Fitting a nanobody to a phage SWIM-type domain

A phenylalanine on one of the target's helices marks this binding site, with two glutamates on the same helix and a long loop nearby. The target is a SWIM-type domain-containing protein from an uncultured Caudovirales phage, and the binder is a nanobody. Every structure and effect on binding here is computed by a structure prediction model, not measured.

Target: MKDVTMGIEWRTVQLFLEVDGVCEVEIDADNNSKVRCTCKSFSTVARCKHVKHVKKSMSENGGNYSISIPENVDEEEAFAAMGDTKLFRDFIIKYGKVEVLD

Starting nanobody: QVQLVESGGSLVQPGGSLRLSCAASGRTSSLFIVGWFRQAPGKEREFVAAISLSGGSTNYADSAKGRFTLSRDNTKNTVYLQMNSLKPDDTAVYYCAAKERLSGGVISVGYTYWGQGTQVTVSS

Computed backbone of the complex, before any changes:
Amino acid sequence: MKDVTMGIEWRTVQLFLEVDGVCEVEIDADNNSKVRCTCKSFSTVARCKHVKHVKKSMSENGGNYSISIPENVDEEEAFAAMGDTKLFRDFIIKYGKVEVLD
Amino acid sequence: QVQLVESGGSLVQPGGSLRLSCAASGRTSSLFIVGWFRQAPGKEREFVAAISLSGGSTNYADSAKGRFTLSRDNTKNTVYLQMNSLKPDDTAVYYCAAKERLSGGVISVGYTYWGQGTQVTVSS
Repeated sequence: MKDVTMGIEWRTVQLFLEVDGVCEVEIDADNNSKVRCTCKSFSTVARCKHVKHVKKSMSENGGNYSISIPENVDEEEAFAAMGDTKLFRDFIIKYGKVEVLD
Repeated sequence: QVQLVESGGSLVQPGGSLRLSCAASGRTSSLFIVGWFRQAPGKEREFVAAISLSGGSTNYADSAKGRFTLSRDNTKNTVYLQMNSLKPDDTAVYYCAAKERLSGGVISVGYTYWGQGTQVTVSS
């Protein structure tokens, strides 16, 4: 289900492991400049180390976030995931790397 | 390097049809997905439709389903967007965009290459 309060299709692009669970950084599917995180810090003050990390990576990569996945991933599976935010999240959980920030 | 050029935008009456073309040149064998986006005055750019160059699968935004159809001609490196039953709300600049193949174990969230846009105006 889309975020009906804002009309934004949020896509999970990076998982972070923290002591109290996994945090997800999400990017607006249609606008790379809108980035959020599910962590407590972001929900409280709209800032966190996770978003800072992702935004830094994007600035070093021409404004895009590049996601590491195994080389043998099927392109039709990837295409299907690109078209559906729930499938994209499942794709990132299946193939993406969970990062740990110090 | 890839260049994308849209064409086919024009003024049409409501209920009319229009076919947009996206011609790709350069290292086109590196492309994985071609997508169409549109931006109306005062609105954010929105996704319209995309086609996989690998398998030919398509994906349409809800606003396009049943009215718009993607097709491709690989011999011309061109993707077509057939737009039927056009409505005034379809008025926008339409952009073609492309995403590179999965290479080196990386996928990008955004599209790498963008065309200049072609104006579609649906007016009574």

Numbering runs sequentially along each chain, without an antibody scheme. At the start, the nanobody's CDR1 and CDR2 gather around target Phe79, Glu75 and Glu76, while CDR3 pairs backbone to backbone with the target loop at Tyr65, Ile67 and Ile69. All changes are to the nanobody, and each design is built on and compared with the best so far, called the reference.

What happens when Val109 in CDR3 is changed to Phe? The design ranks better and becomes the reference. Valine touches target Val13 and Ile67. The ring gives up Ile67 but adds Arg11, Ile27 and Phe88, keeping the backbone hydrogen bond to Tyr65. It probably fills a largely nonpolar space that valine is too short to occupy.

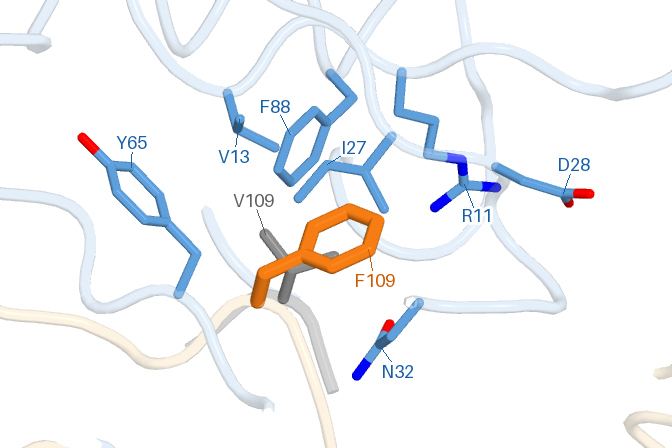
Val109 to Phe near target Arg11, Val13, Ile27 and Phe88, with the old side chain gray, the new one orange and target residues blue. Only one of the repeated predictions is pictured each time, with dashes for its possible hydrogen bonds; the text follows the consensus of the predictions, so the two can differ.

How does Ile33 to Asp, in CDR1, fare? It is predicted to be neutral, so the reference stands. Aspartate still lies against target Phe79, and nanobody Asn59 gains a hydrogen bond to that residue's backbone, which may offset the loss of a hydrophobic side chain.

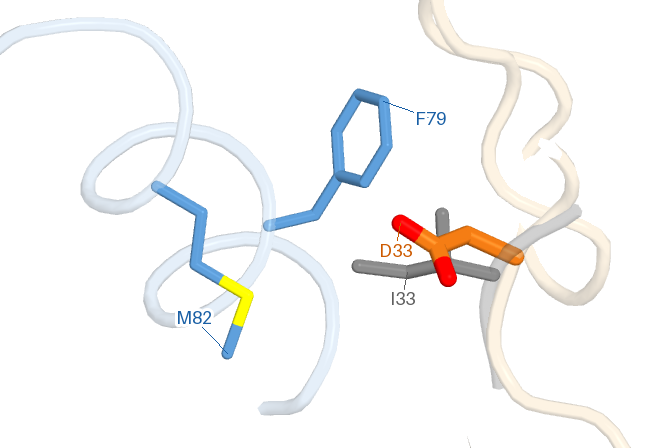
Ile33 to Asp beside target Phe79 and Met82.

What follows from Gly105 to Trp with Ile107 to Val, both in CDR3? Predicted affinity decreases sharply. Tryptophan spreads over target Ile69, Pro70 and Glu71, but glycine's backbone bond to Ile69 is gone. The shorter valine keeps its backbone bond yet loses packing against Ile67 and Met82. Either loss could be responsible.

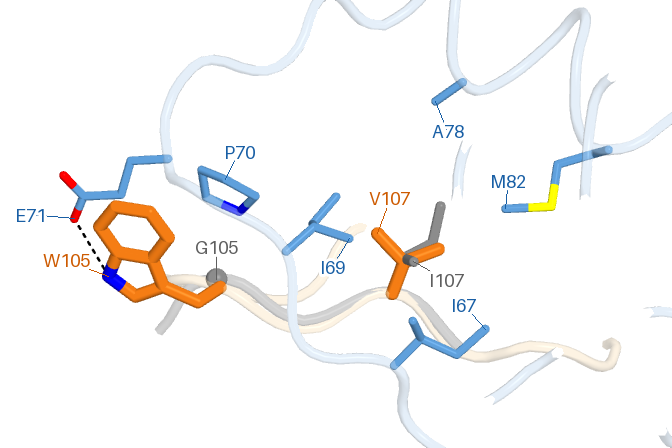
Gly105 to Trp and Ile107 to Val among target Ile67, Ile69, Pro70, Glu71 and Met82.

And Ile107 to Lys on its own? This design ranks far worse. The backbone bond to target Ile67 survives, but all packing against Ile67, Ile69 and Met82 disappears. These greasy neighbors seem to need a hydrophobic partner and offer nothing to a charged amine.

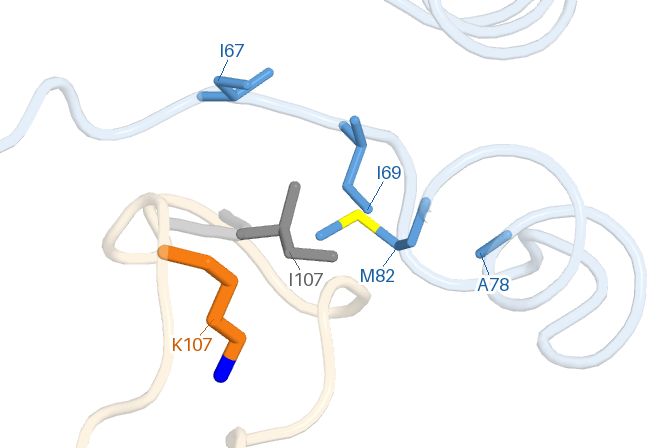
Ile107 to Lys near target Ile67, Ile69 and Met82.

What does Ala50 to Trp do in CDR2? It is predicted to be strongly deleterious. Alanine sits against target Phe79, whereas with tryptophan the model cannot place the nanobody reliably. There are no trustworthy new contacts to read, but a lack of room for the indole is a plausible cause.

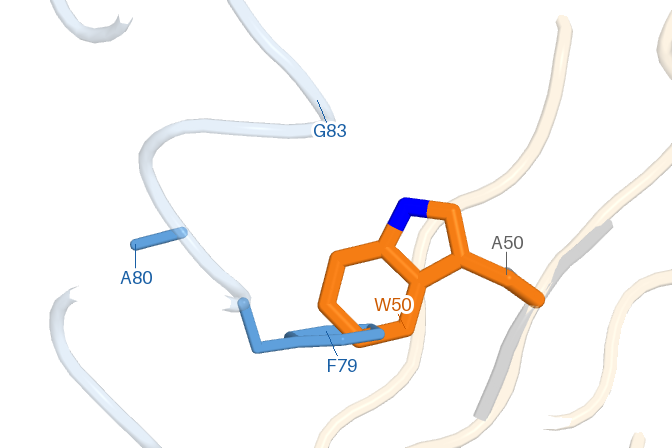
Ala50 to Trp, laid onto the earlier design's pose, beside target Phe79, Ala80 and Gly83.

What is the effect of Phe109 to Tyr? Predicted affinity is essentially unchanged, and phenylalanine stays. Tyrosine keeps the ring's contacts, adds packing on target Tyr65 and hydrogen bonds to the backbone of Ile27 and Asp28. Those bonds may only repay the cost of taking a hydroxyl out of water.

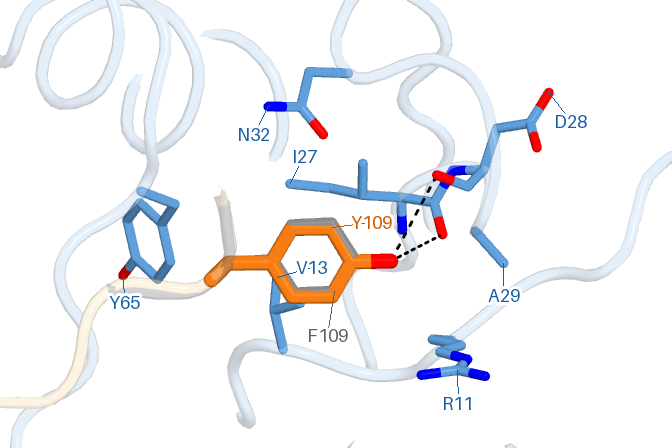
Phe109 to Tyr among target Arg11, Val13, Ile27, Asp28 and Tyr65.

How do Ser103 to Tyr and Gly110 to Asp work together in CDR3? The design is predicted to bind much more tightly and becomes the reference. Position 103 has no lasting target contact before or after, while aspartate rests against target Asn64, which glycine only grazed. Nanobody Ile107 gains target Phe91, and both Ile33 and Phe109 gain Met82, though Phe109 leaves Val13 and Ile27. CDR3 may be settling differently against the helices, but neither change can be credited alone.

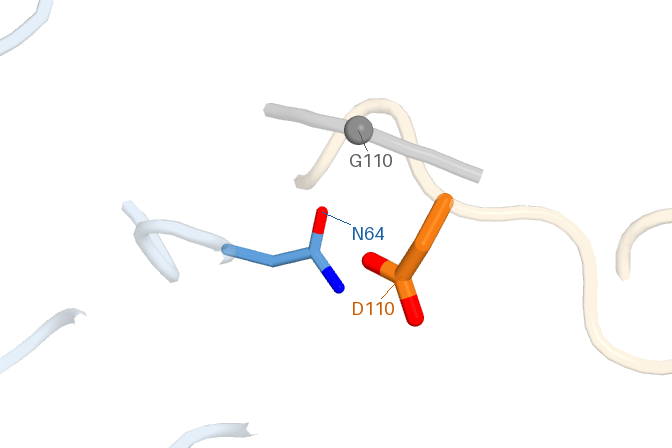
Gly110 to Asp beside target Asn64.

What about Lys99 to Tyr with Gly104 to Ala, also in CDR3? The pair ranks far worse. Tyrosine touches target Met82 as lysine did, and position 104 still just brushes Glu71. Elsewhere, nanobody Arg101 loses its packing on Glu75, Leu102 its backbone bond there, and Ile107 its contact with Met82, suggesting a displaced loop.

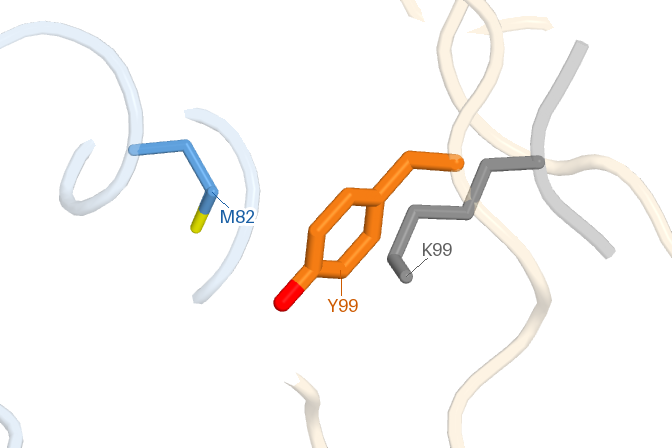
Lys99 to Tyr beside target Met82.

Where do Phe32 to Ser in CDR1 and Gly55 to Ser in CDR2 lead? Binding is predicted to be much weaker. Ser55 still hydrogen bonds to target Glu76, as glycine's backbone did, but Ser32 reaches neither Glu75 nor Phe79, both of which the ring covered. That lost packing is a likely cause, although the changes are not tested separately.

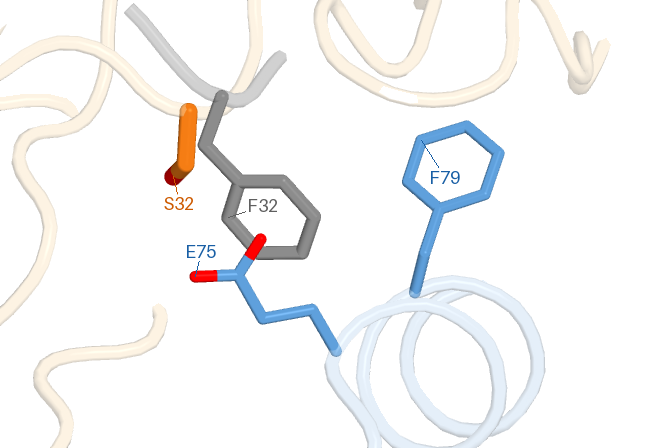
Phe32 to Ser near target Glu75 and Phe79.

What if Phe32 becomes Leu and Phe109 becomes Tyr? The design ranks worse. Leucine retains target Glu75 but misses Phe79, and tyrosine trades Met82 for Val13, Ile27 and Tyr65. Since Tyr109 was neutral earlier, suspicion falls on the missing ring at 32, but that comparison used a different reference.

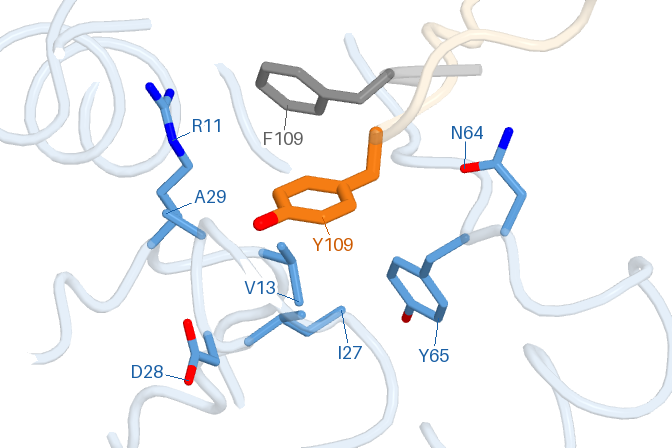
Phe109 to Tyr near target Arg11, Val13, Ile27, Asn64 and Tyr65.

How does Gly104 to Ala behave alone? It ranks about the same and is not kept. Only a glancing contact with target Glu71 is lost. The earlier decline with Lys99 to Tyr therefore probably comes from the tyrosine, or from the combination.

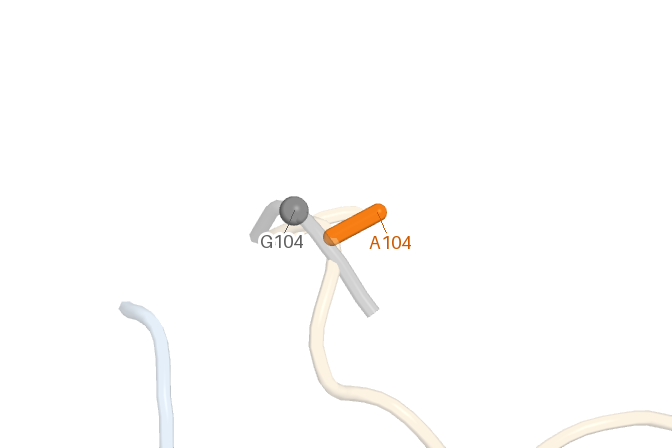
Gly104 to Ala, with no target residue close enough to be drawn.

What comes of Ile33 to Thr in CDR1 with Ser108 to Asn in CDR3? Predicted affinity decreases steeply. Threonine keeps target Phe79 but loses Met82. Asparagine skims Asn64 in place of serine's faint contacts with Tyr65, Ser66 and Met82, and nanobody Arg101 and Leu102 stop packing on Glu75. The earlier reference tolerated Asp33, so polarity at 33 is not a sufficient explanation.

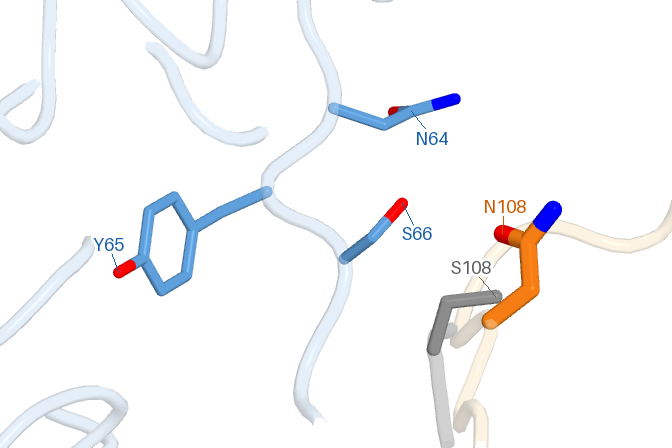
Ser108 to Asn near target Asn64, Tyr65 and Ser66.

What does Thr112 to Leu do in CDR3? It is predicted to be highly deleterious. Neither side chain holds a steady contact with the target, though nanobody Ile107 loses target Phe91. The contacts do not explain so large an effect; altered loop shape is one possibility.

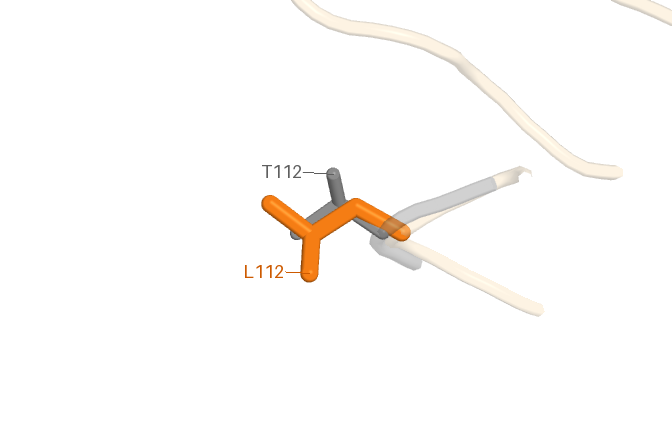
Thr112 to Leu, with no target residue close enough to be drawn.

How do Ser108 to Tyr and Asp110 to Lys compare with the reference? They rank far worse. Tyrosine lies against target Asn64 and Ser66, and lysine keeps Asn64 while adding Asn32. Meanwhile nanobody Ile33 loses target Met82, Ile107 loses Phe91, and Leu102 loses its backbone bond to Glu75. The new loop contacts appear to come at the helices' expense, whether through bulk or reversed charge.

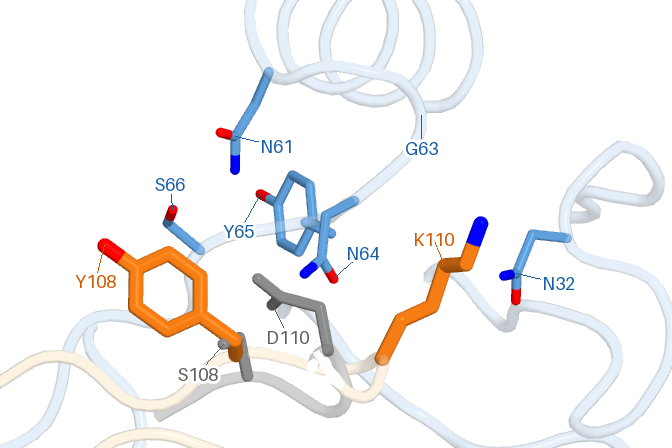
Ser108 to Tyr and Asp110 to Lys near target Asn32, Asn64 and Ser66.

And Ser108 to Asn with Phe109 to Tyr? The design is predicted to bind more weakly. Asparagine hydrogen bonds to target Ser66, and tyrosine bonds with Ile27, Asn64 and Tyr65 but leaves Met82. Nanobody Ile33, Ile107 and Leu102 suffer the same losses as in the previous design, so the extra hydrogen bonds apparently fail to compensate.

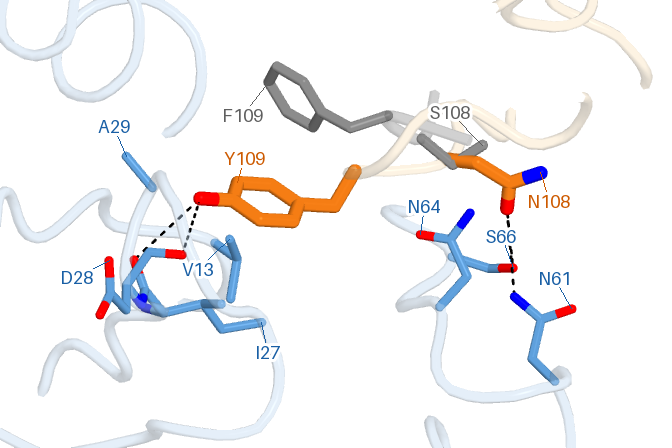
Ser108 to Asn and Phe109 to Tyr near target Val13, Ile27, Asn64 and Ser66.

What results from Leu102 to Ser in CDR3? Predicted affinity decreases greatly. Leucine packs against target Glu75 and hydrogen bonds to it through the backbone, while serine does neither. Nanobody Ile107 also loses target Ile67 and Met82, so leucine may brace the loop as well as touch the helix.

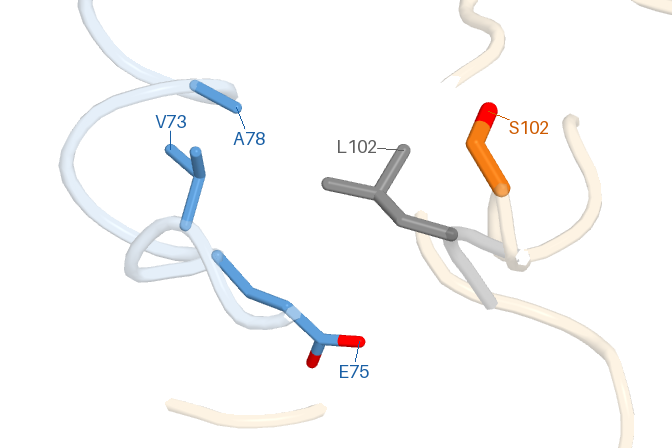
Leu102 to Ser near target Val73, Glu75 and Ala78.

The best design overall carries Val109 to Phe, Ser103 to Tyr and Gly110 to Asp. It ranks far better than the start, and its interface is confidently predicted.

Final nanobody: QVQLVESGGSLVQPGGSLRLSCAASGRTSSLFIVGWFRQAPGKEREFVAAISLSGGSTNYADSAKGRFTLSRDNTKNTVYLQMNSLKPDDTAVYYCAAKERLYGGVISFDYTYWGQGTQVTVSS

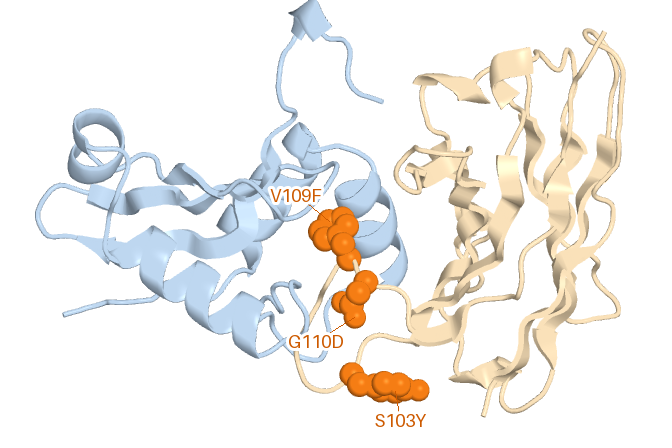
The final complex, with the target pale blue, the nanobody pale orange and side chains that differ from the start as orange spheres.

For this target, the predictions favor hydrophobic packing supported by backbone pairing. Nanobody Ile107 lies among target Ile67, Ile69, Met82 and Phe91, and an aromatic ring at 109 meets Arg11, Met82 and Phe88, with no predicted gain from a hydroxyl. Target Phe79 appears best served by a ring at nanobody position 32 and a small side chain at 50. Nanobody Leu102 and the salt bridge from Arg101 hold target Glu75, while Ser52, Gly55 and Ser57 hydrogen bond to Glu76.

The predictions also favor the nanobody's Tyr103 and Asp110 as a pair, and keeping Lys99, Gly105, Ser108 and Thr112, though of these only Thr112 is tested alone. They argue against charge at 107, bulk at 50, a small polar residue at 102, and extra contacts around target Asn64 that cost packing on the helices.